# Editing an antibody Fv against a DUF2188 protein

The target is a bacterial DUF2188 domain-containing protein: MTKYEYYVVESSFVARVGLGTTERLMPDGSWEDYPDRWEVLTSGRLLESEEQASAKARQLFELSDKRDAEDRK

The starting Fv, with heavy (HC) and light (LC) chains each numbered sequentially: VH: EVQLLESGGGLVQPGGSLRLSCAASGFTFSEYAMSWVRQAPGKGLEWVSAINRNGDRIYYADSVKGRFTISRDNSKNTLYLQMNSLRAEDTAVYYCARTMVRNDTIIELWGRGTLVTVSS VL: QSVLTQPPSVSAAPGQKVTISCSGSSSLLGYTVFSWYQQLPGTAPKLLIYDSNKRPSGIPDRFSGSKSGTSATLGITGLQTGDEADYYCGTLDASKAQLVFGGGTKLTVL

Predicted starting complex, target first:
């Protein structure tokens, strides 16, 4: 089983780090390659669990949706 | 052909300044984070500085903070290192280094290096 | 002091196997991956191993890498006189946002 560490990067997105992988969680629930591993490891805040990562991702997506709705006004 | 070609090295007195350039060719320069790594004569490798693909994240070794400035010009495919307040311990071959496209913490390609000598 | 510690030198005869260690300090964080670089005499370094255990195209499989926690090992089998070089391990020290190299290991093939 692959283990990951989960990070919040600049209060903008959730990323995960494995042994050769760095990935960003997208709104559709998929993980995409994120080549700026340096950024994730040095500016991100390590989350204590996958549950915290999921909860934080939902919060960040909701904030993004609110901004998009306000910009359309 | 993929290449990194450093230039701008030479002899300079302590307290002087020098600007290194690294010309990149054969690949899409703007997709890669870049580093400078130096090697004093007969010594090991010492990482100096790194810059991300867009130039908005920059990192320095403690030994050069406040004296060296890394920069890049993606329209010219060129990486720079401005070196000010040079000291004898800055004497080294300076390598331009390109990271892996999927992991910016690993150097994949090295230039041939340019020698900087800081001496009275 | 050094975040990564390597022996200053190792030696073995042609055809033999050698390992080179890279001991990481406890200050290394999270998932640490290691790279290894070969520097032949008078040349620039070359990437030998990435992601702790993977080889770039063109690197023969007699070169191998492994990691355990914050430490890494480079293995070389079937030693050739052309393997005589300096070998460096490298990693990110995330706590300082700095890339670091070990002090290097000189391999002599006797």
């Amino acid at each position: 089983m692959t283990k990951y560490e989960y990070y919040v990067v600049e209060s903008s997105f959730v990323a995960r780090v494995g042994l050769g992988t760095t990935e960003r969680l997208m709104p559709d629930g998929s993980w995409e390659d994120y080549p700026d591993r340096w950024e994730v490891l040095t500016s991100g805040r390590l989350l204590e669990s996958e549950e915290q990562a999921s909860a934080k991702a939902r919060q960040l997506f909701e904030l993004s949706d609110k901004r998009d709705a306000e910009d359309r006004k | 052909e993929v290449q990194l070609l450093e230039s701008g090295g030479g002899l300079v007195q302590p307290g002087g300044s020098l600007r290194l350039s690294c010309a990149a060719s054969g690949f899409t320069f703007s997709e890669y984070a870049m580093s400078w790594v130096r090697q004093a004569p007969g010594k090991g490798l010492e990482w100096v500085s790194a810059i991300n693909r867009n130039g908005d994240r920059i990192y320095y070794a403690d030994s050069v903070k406040g004296r060296f400035t890394i920069s890049r010009d993606n329209s010219k495919n060129t990486l720079y290192l401005q070196m000010n307040s040079l000291r004898a311990e800055d004497t080294a071959v300076y390598y331009c280094a390109r990271t892996m496209v999927r992991n910016d913490t690993i150097i994949e390609l090295w230039g041939r290096g340019t020698l900087v000598t800081v001496s009275s | 002091q050094s975040v990564l510690t390597q022996p200053p030198s190792v030696s073995a005869a042609p055809g033999q196997k050698v390992t080179i260690s890279c001991s990481g300090s406890s200050s290394l964080l999270g998932y640490t991956v290691f790279s290894w670089y070969q520097q032949l005499p008078g040349t620039a370094p070359k990437l030998l191993i990435y992601d702790s255990n993977k080889r770039p195209s063109g690197i023969p499989d007699r070169f191998s890498g492994s990691k355990s926690g914050t430490s890494a090992t480079l293995g070389i089998t079937g030693l050739q006189t052309g393997d005589e070089a300096d070998y460096y391990c490298g990693t990110l020290d995330a706590s300082k946002a700095q890339l670091v190299f070990g002090g290097g290991t000189k391999l002599t093939v006797l």

All structures and outcomes come from a prediction model and its scoring of the interface, and none is confirmed by experiment.

## HC R53K, HC R57Q and LC L92N

What happens when two CDR-H2 arginines become lysine and glutamine, and a CDR-L3 leucine becomes asparagine?

The variant is far inferior by the score, so the starting design remains the current lead. There, HC R53 forms a salt bridge with target D36, HC R57 pairs with target E10 and E39, and LC L92 rests against target W38 and L41. The variant cannot be placed reliably, so weakened charge pairing and hydrophobic packing are only plausible causes.

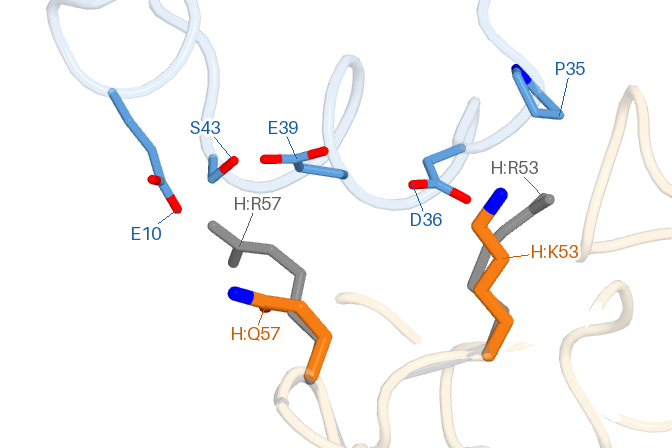
HC R57Q and R53K overlaid on the earlier pose, with old side chains gray, new ones orange and target residues, including E10, D36 and E39, blue. The close-ups each come from a single predicted structure, whose polar contacts are dashed; the text goes by what most predictions agree on, which may be fewer bonds.

## HC R57T, HC T105L and LC L99M

How does the Fv fare with threonine in CDR-H2, leucine in CDR-H3 and methionine in CDR-L3?

The combination is computed to be unfavorable and is dropped. It removes the charge of HC R57 and reshapes two neighbors of target W38: LC L99 and HC T105, which also meets target R37. The new contacts are too uncertain to single out a cause.

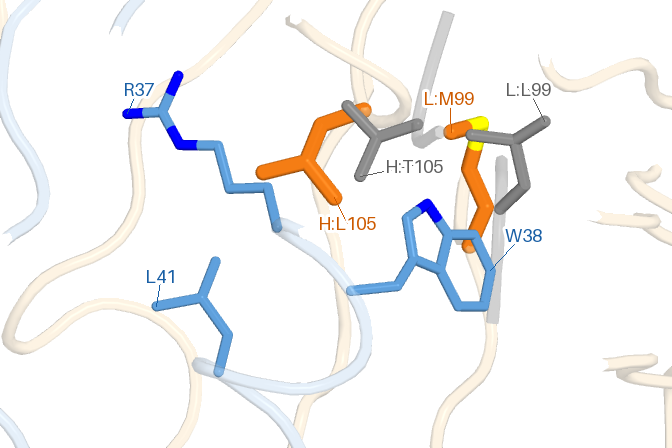
HC T105L and LC L99M beside target R37, W38 and L41.

## HC E31K, HC D104N and LC G30R

What follows from making CDR-H1, CDR-H3 and CDR-L1 more positive?

This variant is expected to be a stronger binder and becomes the current lead. HC D104 sits near the like charge of target D36, whereas asparagine hydrogen-bonds to it and keeps the bonds to the target backbone at P35, R37 and W38. LC G30 only grazes target E5, but arginine forms a salt bridge there and reaches target M1. LC L29 also gains contact with target L41. HC position 31 has no stable contact either way. Better charge matching probably helps, though no edit is isolated.

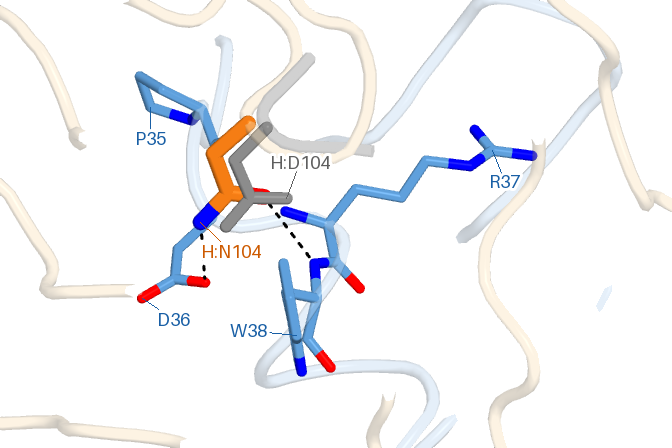
HC D104N with target P35, D36, R37 and W38.

## HC R53E, HC V101A and HC N103R

What does a CDR-H2 charge reversal do alongside alanine and arginine in CDR-H3?

The result is computed to be strongly unfavorable and is discarded. In the current lead, HC R53 lies against target P35, HC V101 brushes it, and HC N103 meets target R37. No dependable pose emerges, but glutamate near target D36 and arginine near target R37 could both be repelled.

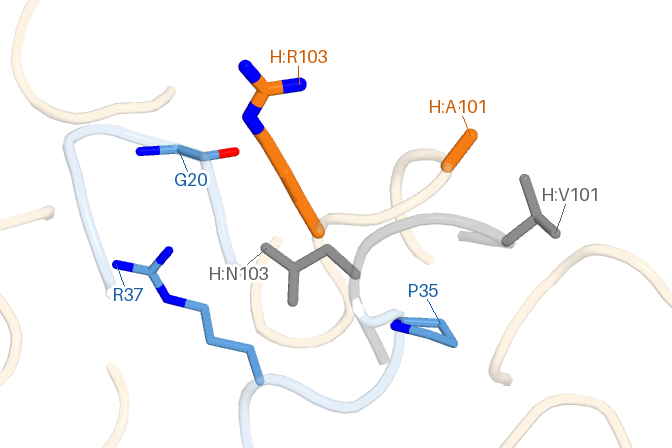
HC N103R and V101A near target G20, P35 and R37.

## LC L29M and LC L92I

Does it matter if leucines in CDR-L1 and CDR-L3 become methionine and isoleucine?

The variant is inferior by the score, and the current lead stays. Both leucines touch target L41 and neither replacement does, although LC I92 still meets target W38. LC Y31 also loses contact with target T2 and Y4. Side-chain shape appears to matter even when hydrophobicity is preserved.

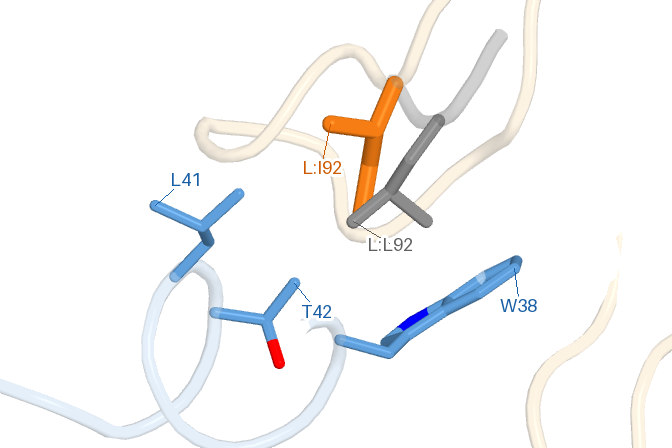
LC L92I beside target W38, L41 and T42.

## HC R53K, HC R57S and LC A97V

How do lysine and serine in CDR-H2 combine with valine in CDR-L3?

A much weaker binder is expected, so none is kept. The edits remove the salt bridge from HC R57 to target E39 and alter the residues touching target P35 (HC R53) and T42 (LC A97). With no trustworthy pose, the cause remains unresolved.

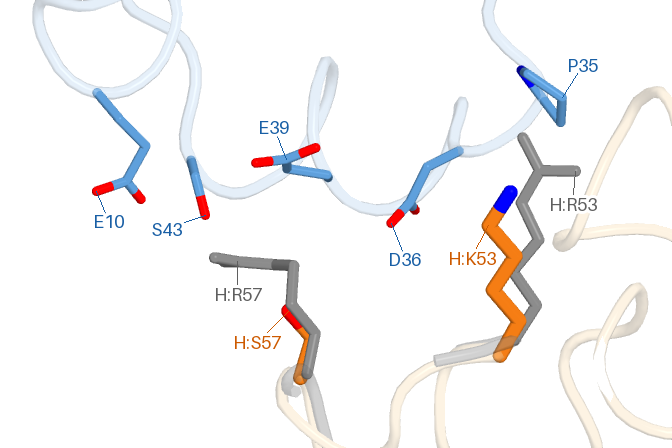
HC R57S and R53K near target P35, D36 and E39.

## HC Y59F and LC L99F

What is the effect of placing phenylalanine in both CDR-H2 and CDR-L3?

The pair is far inferior by the score and is set aside. Both original residues flank target W38, and the variant's placement is uncertain. A ring at LC 99 may crowd the tryptophan, or the HC Y59 hydroxyl may matter in a way its contacts do not show.

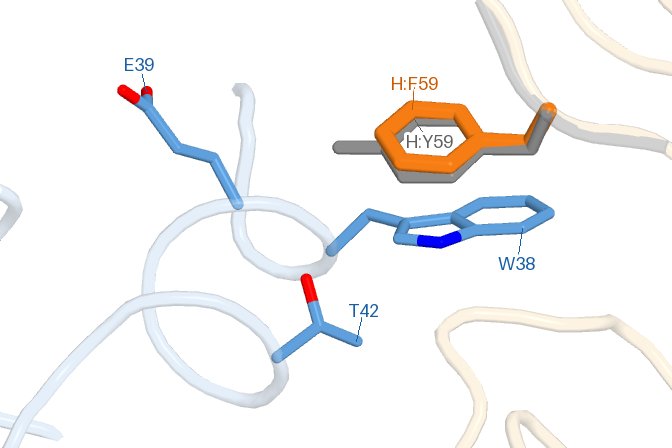
HC Y59F overlaid on the earlier pose, with target W38, E39 and T42.

## HC N104D and LC Y31F

What if aspartate returns to CDR-H3 while a CDR-L1 tyrosine becomes phenylalanine?

The variant is about equal by the score, leaving the current lead in place. HC D104 keeps its backbone bonds and touches target W38, but again faces the charge of target D36. LC F31 retains most of the ring's packing without the hydrogen bond to target T2. Unless the edits offset each other, neither the amide nor the hydroxyl seems decisive.

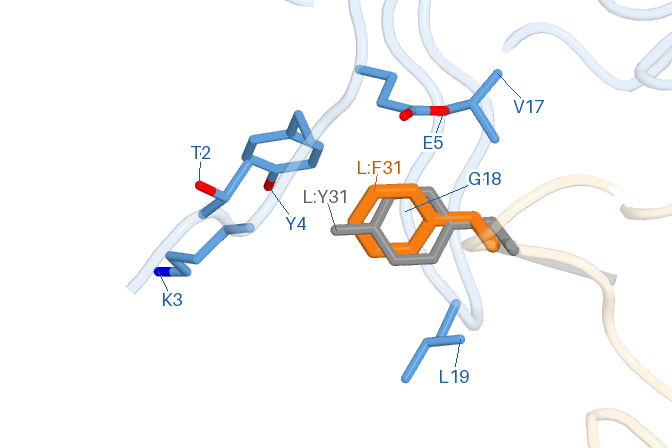
LC Y31F among target T2, Y4, E5 and L19.

## HC R57N, LC Y31P and LC A94V

Where do asparagine in CDR-H2, proline in CDR-L1 and valine in CDR-L3 take the design?

Together they are computed to be favorable, and all enter the current lead. HC position 57 trades its salt bridge with target E39 for a hydrogen bond to target D36, which HC N52 now also engages. Valine at LC 94 extends the contact with target L41 to T42. Proline gives up the broad packing of LC Y31 and only skims target L19, while LC R30 loses its salt bridge. The gains around target D36 and the adjoining helix may outweigh these losses.

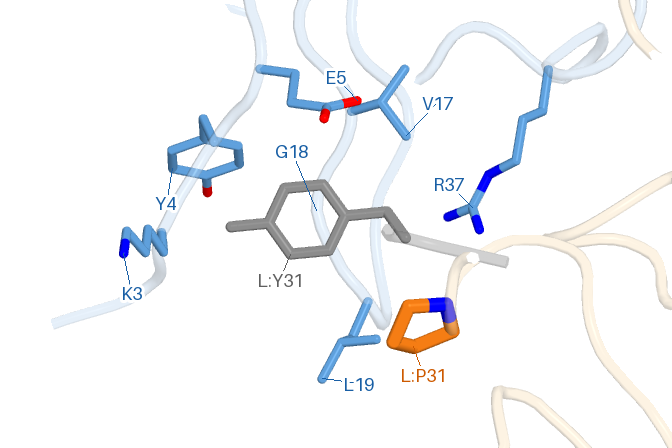
LC Y31P with target Y4, E5, L19 and R37.

## LC T32N and LC V94A

What comes of adding asparagine to CDR-L1 and restoring alanine in CDR-L3?

This is expected to be a weaker binder and is not carried forward. LC N32 keeps threonine's contacts with target L19 and R37 but loses target V17. Alanine scarcely reaches target L41 and T42, which valine covers. Either loss of packing could be responsible.

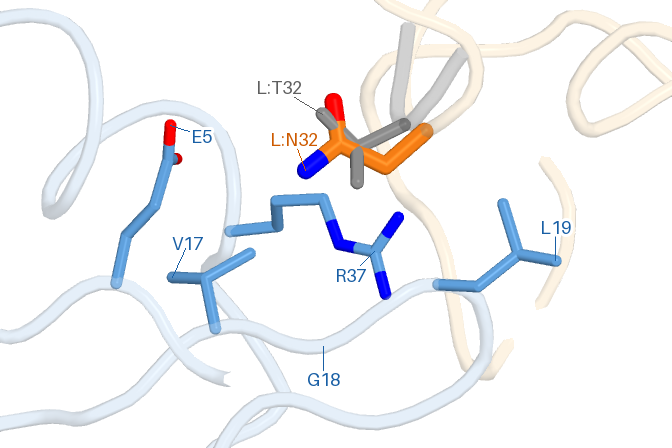
LC T32N beside target V17, L19 and R37.

## LC T32N and LC F34V

How does the same asparagine fare when a nearby CDR-L1 phenylalanine becomes valine?

The pair is superior by the score and joins the current lead. LC position 32 leaves target V17 and L19 for L41, and hydrogen-bonds to target R37 through its side chain instead of its backbone. LC V33 picks up target L19, and LC R30 regains its salt bridge with target E5. LC position 34 makes no lasting contact before or after, so valine may act by letting the loop resettle. The effect of LC T32N may depend on its neighbors.

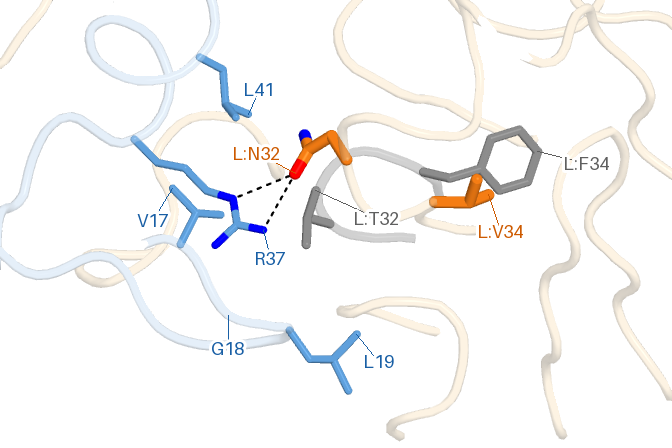
LC T32N and F34V with target V17, L19, R37 and L41.

## HC A50D, LC P31L and LC Q98F

What results from aspartate in CDR-H2, leucine in CDR-L1 and phenylalanine in CDR-L3?

The set is computed to be highly unfavorable and is dropped. HC position 50 still touches target W38, probably burying a charge against the ring. Unlike proline, LC L31 engages target E5 and R37, while LC position 98 stays at the fringe of target W38. Hydrogen bonds from HC N52 to target D36 and LC N32 to target R37 disappear, which may add to the cost.

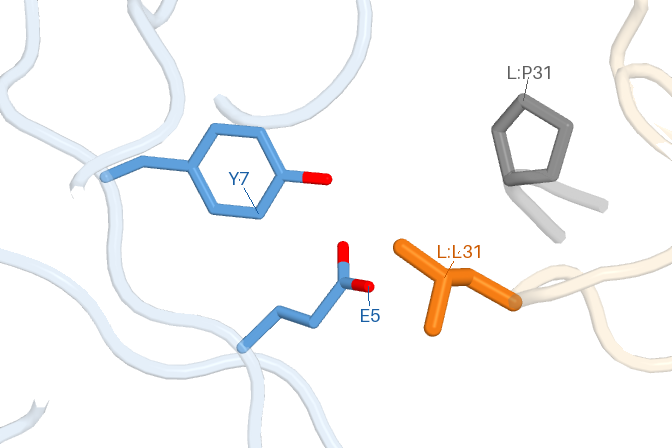
LC P31L near target E5 and Y7.

## HC A50L, HC Y59I and LC A97I

How does the interface respond to branched hydrophobic residues in CDR-H2 and CDR-L3?

The variant is expected to bind much more weakly, so the current lead stands. HC A50 and Y59 border target W38, and LC A97 meets target T42. Enlarging both alanines while removing an aromatic ring may spoil the fit, though no reliable pose is available to show it.

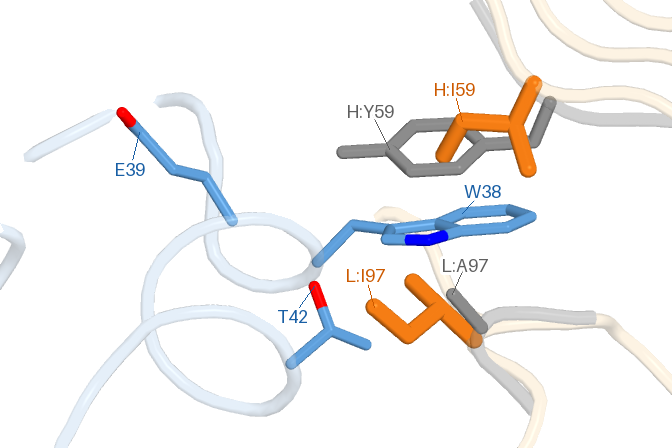
LC A97I and HC Y59I overlaid on the earlier pose, with target W38, E39 and T42.

## LC N32Q, LC V33E and LC L99D

What do a longer amide and an acid in CDR-L1 do alongside an acid in CDR-L3?

By the score, the variant is far inferior, and it is discarded. LC Q32 keeps target L41 but loses the hydrogen bond to target R37. The acids inherit contacts with target L19 and W38, nonpolar partners that probably cannot repay the cost of stripping water from a charge. The links from HC N57 to target D36 and LC R30 to target E5 also vanish.

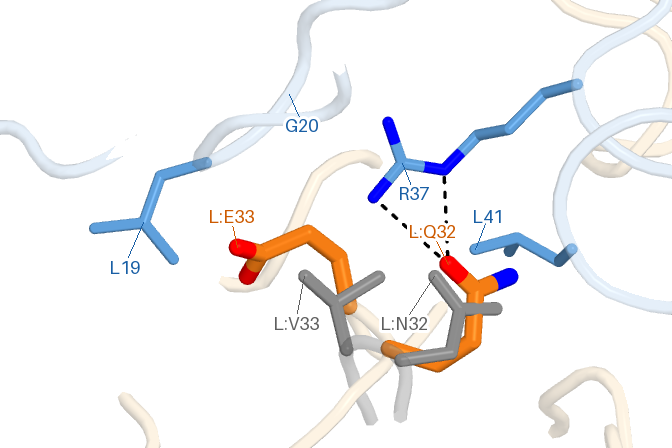
LC N32Q and V33E beside target L19, R37 and L41.

## HC T105I, LC V34F and LC A97P

What happens with isoleucine in CDR-H3, phenylalanine back in CDR-L1 and proline in CDR-L3?

The edits are computed to be very unfavorable and are not kept. HC I105 holds target W38 but loses threonine's contact with target R37. LC position 97 still meets target T42, and LC position 34 still has no stable contact. These small differences do not explain so large a drop.

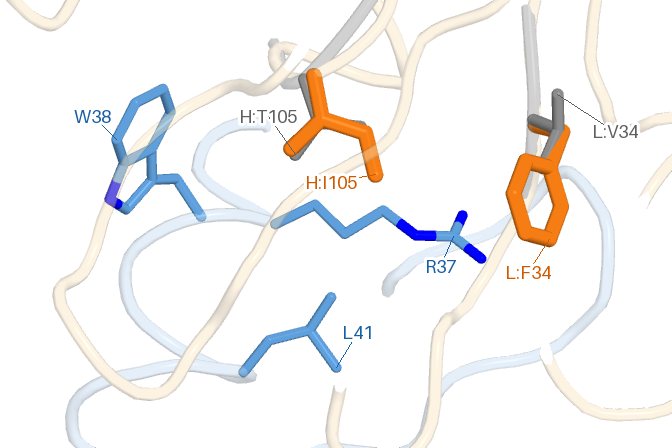
HC T105I and LC V34F with target R37, W38 and L41.

## The resulting design

The best design carries HC E31K, R57N and D104N with LC G30R, Y31P, T32N, F34V and A94V. It is far superior to the start by the score, and its interface is predicted with confidence.

Its sequence is: VH: EVQLLESGGGLVQPGGSLRLSCAASGFTFSKYAMSWVRQAPGKGLEWVSAINRNGDNIYYADSVKGRFTISRDNSKNTLYLQMNSLRAEDTAVYYCARTMVRNNTIIELWGRGTLVTVSS VL: QSVLTQPPSVSAAPGQKVTISCSGSSSLLRPNVVSWYQQLPGTAPKLLIYDSNKRPSGIPDRFSGSKSGTSATLGITGLQTGDEADYYCGTLDVSKAQLVFGGGTKLTVL

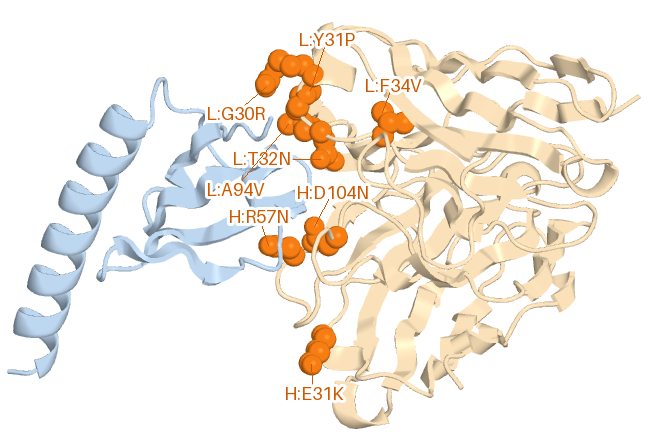
The whole final complex, with the target pale blue, the binder pale orange and side chains that differ from the start as orange spheres.

## What this target wants from a binder

The predictions favor a snug, uncharged pocket for target W38, built from HC W47, A50, Y59 and T105 with LC L92 and L99. Along the same helix, target L41 and T42 suit the aliphatic side chains of LC L92, V94 and A97.

Around this core they favor neutral hydrogen-bonding groups: HC N52, N57 and N104 at target D36, and LC N32 at target R37. HC N104 also holds the target backbone at R37 and W38, as aspartate can. At the edges, LC R30 pairs with target E5, LC V33 covers target L19, and HC R53 and N103 rest on target P35 and R37.

They disfavor acids against target W38 or L19, extra bulk in the tryptophan pocket, and reshaping the leucine at LC 92. Every variant replacing HC R53 also fares much worse. Because all edits come in combinations, these preferences are inferred from patterns across variants.